Student: The target is PTS fructose transporter subunit IIA from Sutterella sp. AM11-39, and the binder is a nanobody. Residues are numbered straight along each chain.

Target sequence: MVTTYLFIIAHAPLAGALKQCAEHVFSHDARIADRVEAFDIPADSDTDEWRARIYEKLPKAPDSCLVLTDIVGATPFNIAESMLHADNTAVLSGMNLPMVLTAIVHRDESLADVVRVVSEAGIASAAKPALRKD

Starting nanobody, the first baseline: QVQLVESGGALVQPGGSLRLSCAASGFDFRFAAMRWYRQAPGKEREWVAGMLSLIDFTSYEDSVKGRFTISRDDARNTVYLQMNSLKPEDTAVYYCNVLSGGDYWGQGTQVTVSS

Predicted structure:
């Protein structure tokens, strides 16, 4: 079965915090943690060093990787974007916790399906106000 | 201990409908991800539908979207897959899956769509 791994590349400490929240939701299942990598990018980071470090961790075919990042145009996004040199890799920005959870749930699906459902979940979750319906 | 038992698989004609059930226990439905997969003979198992209750989100593989509906009944601890407008390519063993402190699978139930 092909797996879509999840890389979270974001301003420190956001990536680790999101991974930790997901681990709490899924009861710290170690098998989930093995397929999720969090990269907290500090201020004044050596961008080239981070690119090389993260690129070496990308899964090899036939497995895929979805990269979630925070802000388009910031250093973590620029690092994440460089991962697109791998054919089996996609990047989504503007991430939220629902996107992380959805990526984990759908990890055994094609990269195209994972990208679609994760994007849908992120948008749908942001658009659901907490209003009483009775 | 997590237990999953699928039922409801049957032989149906093209265009027919069928409702699969997955009796589930041993986890908190509020924090679980519940999924349906299927496997046709000689093919790899593929995802069909998913439900992540914590964020009130359901999702579907493109070829079943609009025809299949995943749902749950908390009082009965049961997950459902309502399948409408069935096609011969929907023929497969259907598996219930739960992600909650682990990745758990049922035994599967056979759905056959044939004239």
């Amino acid at each position: 079965m092909v797996t879509t791994y999840l890389f979270i590349i974001a301003h420190a400490p956001l990536a680790g915090a999101l991974k930790q929240c997901a681990e709490h939701v899924f009861s710290h299942d170690a098998r989930i943690a093995d397929r999720v990598e969090a990269f907290d990018i500090p201020a004044d980071s050596d961008t080239d060093e981070w690119r090389a470090r993260i690129y070496e961790k990308l899964p090899k075919a036939p497995d895929s990787c979805l990269v979630l990042t925070d802000i388009v145009g910031a250093t973590p996004f620029n690092i994440a974007e460089s991962m697109l040199h791998a054919d089996n890799t996609a990047v989504l920005s503007g991430m939220n916790l629902p996107m992380v959870l959805t990526a984990i749930v759908h990890r055994d699906e094609s990269l195209a399906d994972v990208v679609r459902v994760v994007s849908e979940a992120g948008i749908a979750s942001a658009a659901k106000p907490a209003l009483r319906k009775d | 201990q997590v237990q999953l038992v699928e039922s409801g698989g049957a032989l149906v004609q093209p265009g027919g409908s069928l409702r699969l059930s997955c009796a589930a226990s041993g986890f908190d439905f509020r924090f679980a991800a519940m999924r349906w997969y299927r496997q046709a003979p000689g093919k790899e198992r593929e995802w069909v539908a998913g439900m992540l209750s914590l964020i009130d989100f359901t999702s579907y593989e493109d070829s079943v979207k609009g025809r299949f509906t995943i749902s749950r009944d908390d009082a009965r601890n049961t997950v459902y897959l309502q399948m409408n407008s069935l096609k011969p390519e929907d023929t497969a063993v259907y598996y219930c899956n739960v992600l909650s402190g682990g990745d758990y699978w049922g035994q599967g139930t056979q759905v056959t769509v044939s004239s």

Tutor: All structures and outcomes here are computed, not measured: when binding is said to change, a structure prediction model is rating that variant's interface differently.

Student: Take L52->S/L54->F/L99->V first. In the baseline, L52 in CDR2 lies against the target's L101 and V105, L54 in the same loop covers V25, and L99 in CDR3 sits on F26 and I32. What does this mutant do?

Tutor: The modelled interaction gets much weaker, so the baseline stays as it is. The model can't settle on a trustworthy placement for any of the three new side chains, which leaves no new contacts to read. Lost greasy surface is a plausible cause, since serine is small and polar and valine is shorter than leucine. The mutations come together, though, so the blame can't be divided.

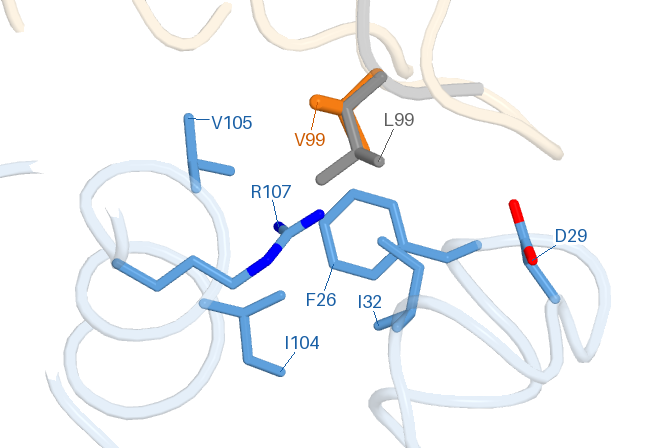
The L99->V mutation near target residues F26, I32 and V105, with the old side chain in gray, the new one in orange and the target in blue. Throughout, dashed lines are the polar contacts of just the one model drawn; the discussion ignores those that don't recur across predictions.

Student: Next is I55->L/S59->A, both in CDR2. I55 rests on the target's P98. S59 hydrogen-bonds to H106 and also touches V117.

Tutor: This mutant underperforms the baseline by a wide margin in silico, and it is not carried forward. Neither new residue gets a reliable position. Alanine has no hydroxyl, so the hydrogen bond to H106 can't form, and that may be part of the cost. Leucine is as greasy as isoleucine but shaped differently, and nothing here separates its effect from alanine's.

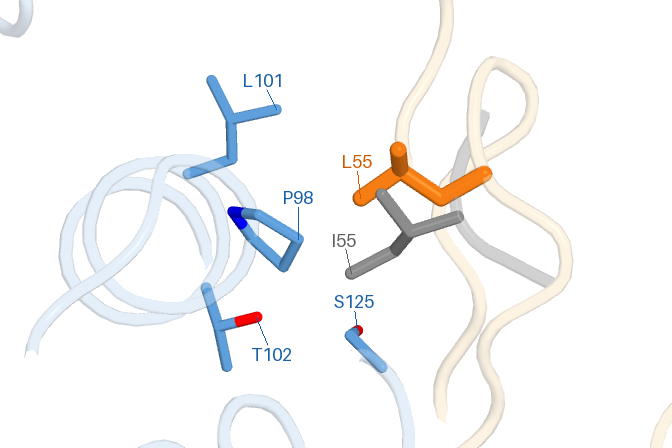
The I55->L mutation beside target residues P98, L101 and T102.

Student: What about a single mutation, F57->I? F57 is a CDR2 residue whose ring lies on E120 and A121, on one of the target's helices.

Tutor: It is computed to be unfavorable, a plain loss rather than a drastic one, and F57 stays. The model gives no dependable placement for I57. Isoleucine is still greasy, but it is smaller and has no aromatic ring, so it probably covers less of that helix.

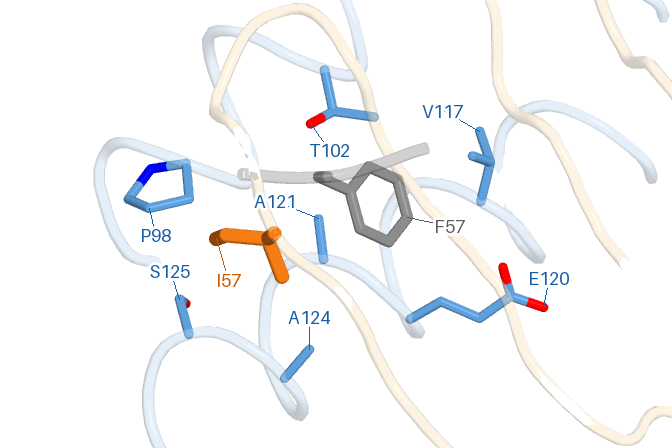
The F57->I mutation facing target residues V117, E120, A121 and A124.

Student: D103 in CDR3 sits close to the target's D108, two negative charges side by side. D103->N keeps nearly the same size and removes the binder's charge. How does it fare?

Tutor: It weakens the modelled interaction, so D103 remains in the baseline. That is not what the charges suggest, because asparagine should ease the repulsion. N103 has no confident position in the model, and the contacts don't explain the loss.

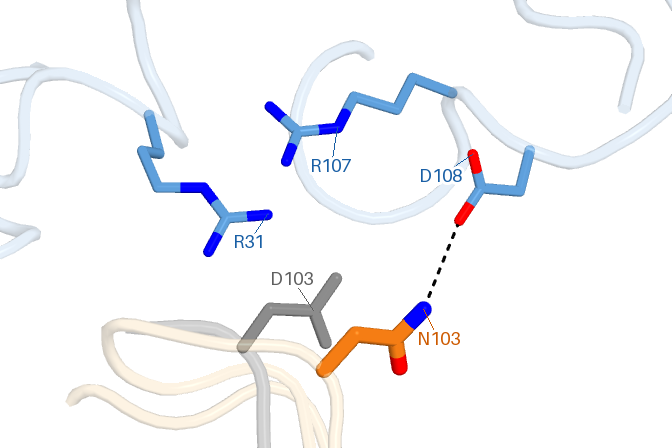
The D103->N mutation near target residues R31, R107 and D108.

Student: And A33->Y? A33 is in CDR1, and its small side chain touches V105 of the target.

Tutor: The predicted interaction becomes much weaker, and the baseline is unchanged. Y33 can't be placed with any certainty. Tyrosine is far larger than alanine, so the likeliest reason is crowding at a spot where the binder already sits close to the target.

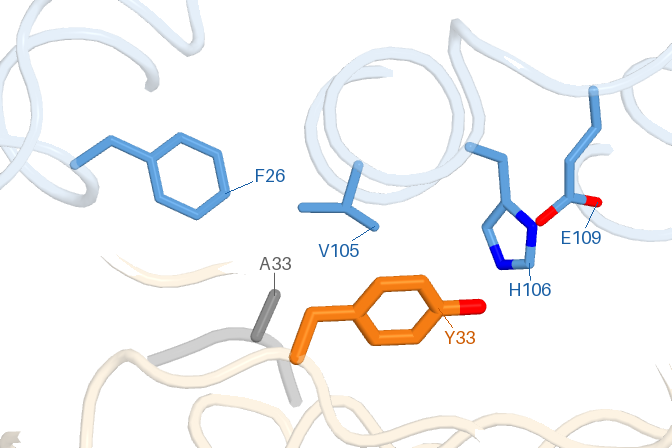
The A33->Y mutation near target residues V105, H106 and E109.

Student: Return to L52, the CDR2 residue on L101 and V105. This time the mutation is L52->I, alone.

Tutor: This mutant outperforms the baseline in silico, and I52 is carried forward. The new side chain keeps V105 and trades L101 for T102. Elsewhere, the backbone hydrogen bond from the binder's G102 to the target's D29 disappears. Isoleucine matches leucine in size and greasiness, so its branched shape may simply suit this patch better.

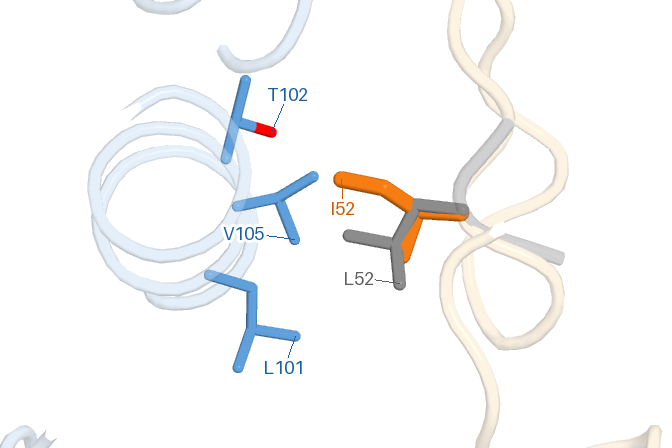
The L52->I mutation against target residues L101, T102 and V105.

Student: With I52 in the baseline, L99 in CDR3 now touches F26 and V105. What does L99->T change?

Tutor: The modelled interaction drops sharply, and L99 is kept. T99 has no position the model trusts. Threonine is smaller than leucine and carries a polar hydroxyl, a poor match, one would infer, for greasy neighbors like F26 and V105.

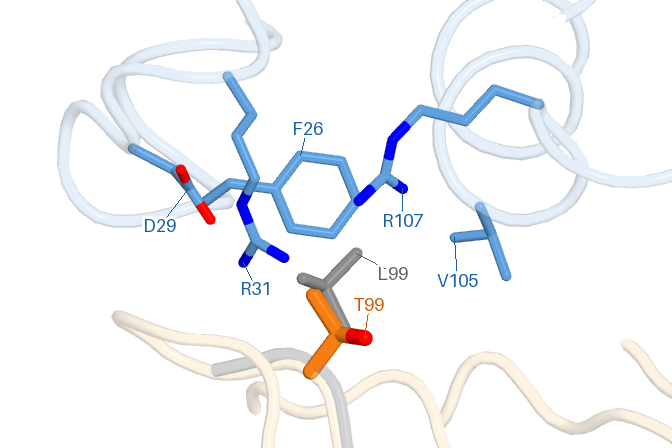
The L99->T mutation, laid onto the earlier design's pose, near target residues F26 and V105.

Student: Now a double mutant, R35->L/L99->F. R35 in CDR1 uses its side chain to hydrogen-bond to the backbone of V105, packs against V105 too, and lies near the target's R107, which has the same charge. L99 still touches F26 and V105.

Tutor: Here the mutant is computed to be favorable relative to the baseline, and both mutations are kept. L35 still packs against V105. F99 reaches F26, D29 and I104, while D103 of the binder gains a salt bridge with R107. S59 loses its hydrogen bond to H106. Taking a positive charge away from R107 and adding a larger greasy ring could both help, but the two are never tested apart.

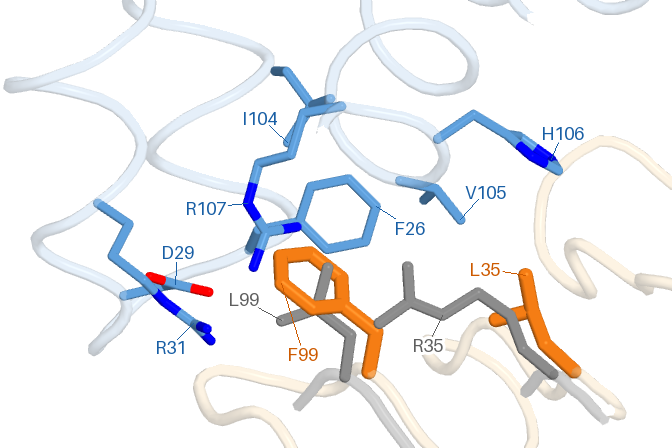
The R35->L/L99->F mutations near target residues F26, I104, V105 and R107.

Student: From that baseline, consider L54->I/D56->R in CDR2. L54 covers V25, and D56 pairs with K128 through a salt bridge and a backbone hydrogen bond.

Tutor: The prediction is essentially unchanged, so the baseline stands. I54 keeps the contact with V25. R56 has no steady contact with the target, as might be expected of a positive side chain near the positive K128. Losing the D56 to K128 pairing therefore seems to cost little, unless L54->I is quietly making up for it.

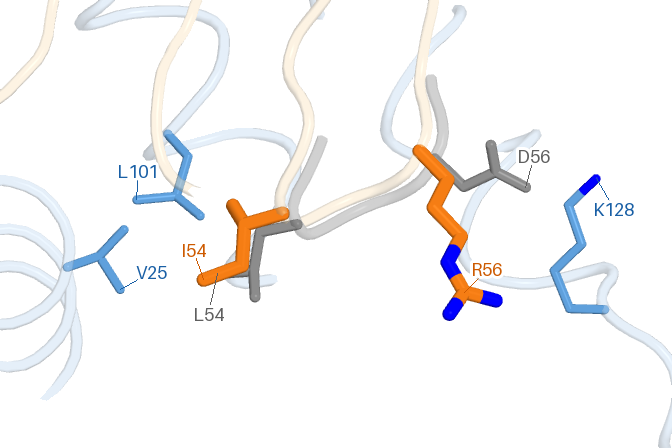
The L54->I/D56->R mutations near target residues V25 and K128.

Student: What about S59->G/G102->L/D103->G? S59 now only brushes H106, V117 and E120. G102 comes loosely near R31, and D103 lies against R31 with salt bridges to both R31 and R107.

Tutor: It falls far behind the baseline in silico and is dropped. None of the three new residues is placed with confidence. Two positions lose their side chains entirely while a third gains bulk, which may disturb the fit of CDR3, but the model doesn't show which mutation matters most.

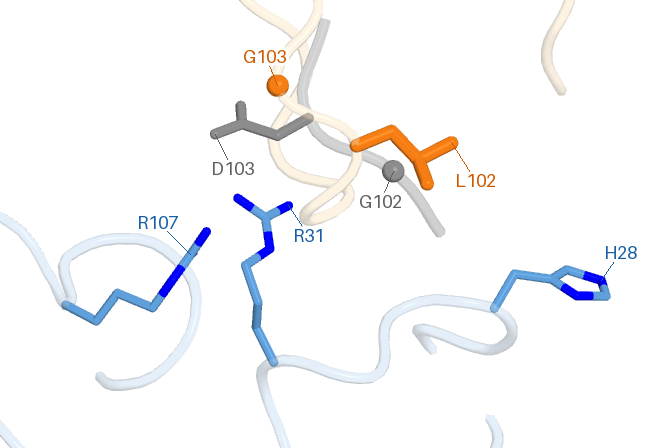
The G102->L/D103->G mutations, laid onto the earlier design's pose, near target residues R31 and R107.

Student: D56->R comes back, this time as D56->R/G101->Y. D56 still holds K128, and G101 in CDR3 sits lightly by F26, S27 and D29.

Tutor: The modelled interaction becomes much weaker, and the baseline is kept. Neither new side chain has a dependable position. Since D56->R made no real difference alongside L54->I, suspicion falls on G101->Y, which puts a large ring where there was no side chain at all. That remains an inference, because G101->Y is never tried alone.

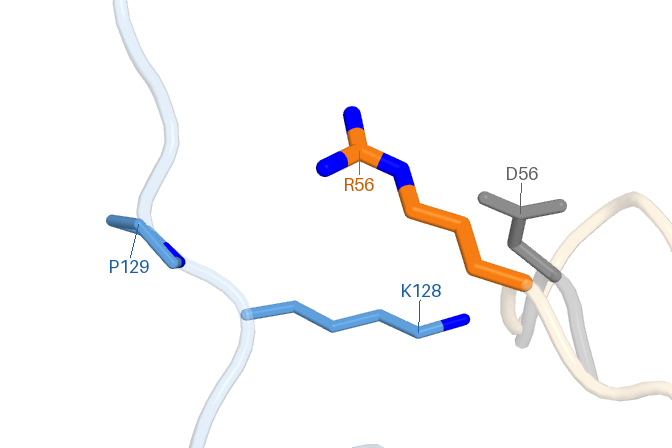
The D56->R mutation, laid onto the earlier design's pose, near target residues K128 and P129.

Student: I55 still rests on P98. How does I55->W behave?

Tutor: It underperforms the baseline, so I55 stays. W55 does make contact, with both P98 and L101. In exchange, L54 comes away from V25, and D56 loses its salt bridge and backbone hydrogen bond to K128. Tryptophan is much bulkier than isoleucine, so it probably gains its own contacts by pushing its neighbors in CDR2 out of place.

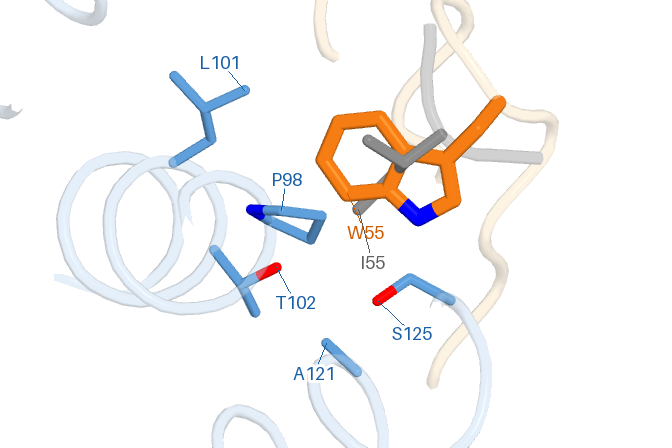
The I55->W mutation against target residues P98 and L101.

Student: F57 now touches V117, E120, A121 and A124. What does F57->L do?

Tutor: It is computed to be unfavorable, and F57 is retained. L57 reaches only A121. Y37 of the binder loses its hydrogen bond to E109 and D56 its backbone hydrogen bond to K128, though D62 now packs against R116. As with F57->I, a smaller side chain with no ring appears to cover too little of the helix.

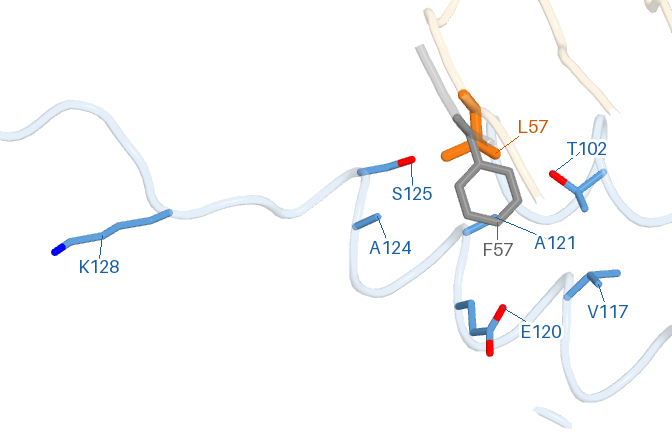
The F57->L mutation facing target residues V117, E120, A121 and A124.

Student: Try a triple mutant, F31->K/L54->I/D103->N. F31 in CDR1 has no steady contact with the target, L54 covers V25, and D103 lies on R31 with salt bridges to R31 and R107.

Tutor: The modelled interaction gets stronger, and all three mutations enter the baseline. K31 still has no steady contact, I54 stays on V25, and N103 only comes loosely near D108. F99 gains I32 but leaves D29, and D56 loses both of its bonds to K128. These contacts don't explain the gain, particularly as D103->N alone was unfavorable in the starting design. The credit has to be shared.

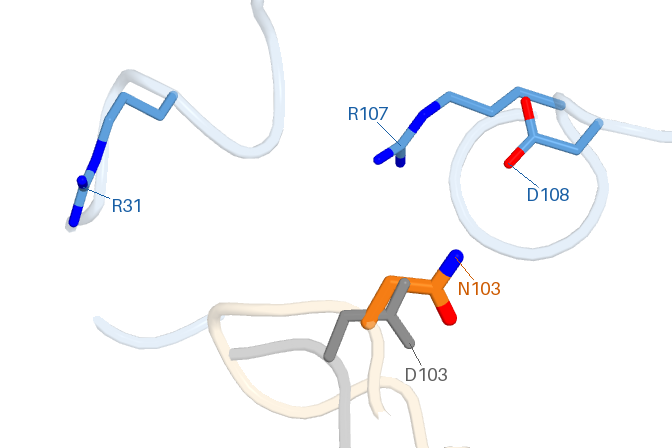
The D103->N mutation near target residues R31, R107 and D108.

Student: L35 in CDR1 packs against V105. What happens with L35->Y?

Tutor: The mutant is predicted to interact far less well, so L35 stays. Y35 can't be placed reliably. A bulky ring with a polar hydroxyl probably doesn't fit where the more compact, greasy leucine does.

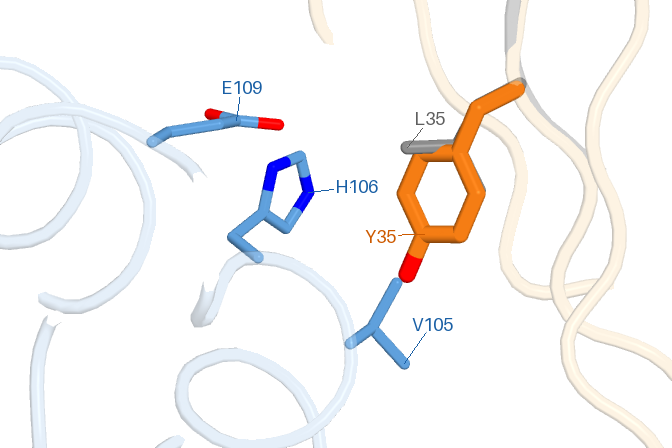
The L35->Y mutation, laid onto the earlier design's pose, near target residues V105, H106 and E109.

Student: And F57->Y/S59->Q? F57 covers V117, E120, A121 and A124, while S59 sits lightly by H106, V117 and E120.

Tutor: Computed binding is much weaker, and the baseline is unchanged. Neither new side chain settles into a trusted position. Tyrosine keeps the ring but brings a polar hydroxyl towards a largely greasy patch, and glutamine is bulkier than serine. Either could be responsible.

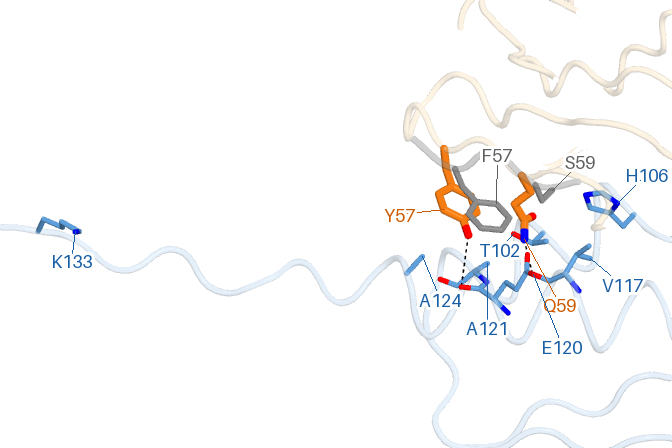
The F57->Y/S59->Q mutations near target residues H106, V117, E120 and A121.

Student: Which design is best overall?

Tutor: The F31->K/L54->I/D103->N mutant, which also carries L52->I and R35->L/L99->F. It is predicted to be far better than the start, though its modelled interface is only moderately confident.

Best design: QVQLVESGGALVQPGGSLRLSCAASGFDFRKAAMLWYRQAPGKEREWVAGMISIIDFTSYEDSVKGRFTISRDDARNTVYLQMNSLKPEDTAVYYCNVFSGGNYWGQGTQVTVSS

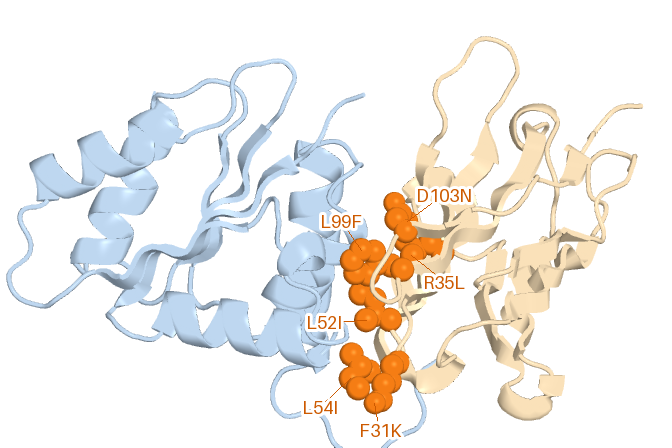
The whole final complex, with the target in pale blue, the binder in pale orange and the side chains that differ from the start as orange spheres.

Student: So what does this target want from a binder?

Tutor: The predictions favor a greasy, closely fitted surface over the target's helices. F57 is the clearest case: both smaller replacements weaken the prediction, so a phenylalanine on V117, E120, A121 and A124 looks best. Position 99 favors a large greasy side chain by F26, I32, I104 and V105. Threonine there is unfavorable, and phenylalanine appears in a better design, though together with R35->L.

Near V105, the predictions favor isoleucine at 52, a compact greasy residue at 35 and a small one at 33; tyrosine at 33 or 35 is best avoided. I55 suits P98, and tryptophan there disturbs its neighbors. Isoleucine at 54 keeps V25 covered. Serine at 59 is the safer choice, though its replacements were only tried in combinations.

Around the edge, W47 packs against H106, E109 and V117, Y37 hydrogen-bonds to E109, and K65 forms a salt bridge with E120; none of these was varied. The D56 pairing with K128 looks dispensable, and the best charge at 103 seems to depend on the rest of the design. Added bulk at G101 or G102 is a risk, though neither was tested alone.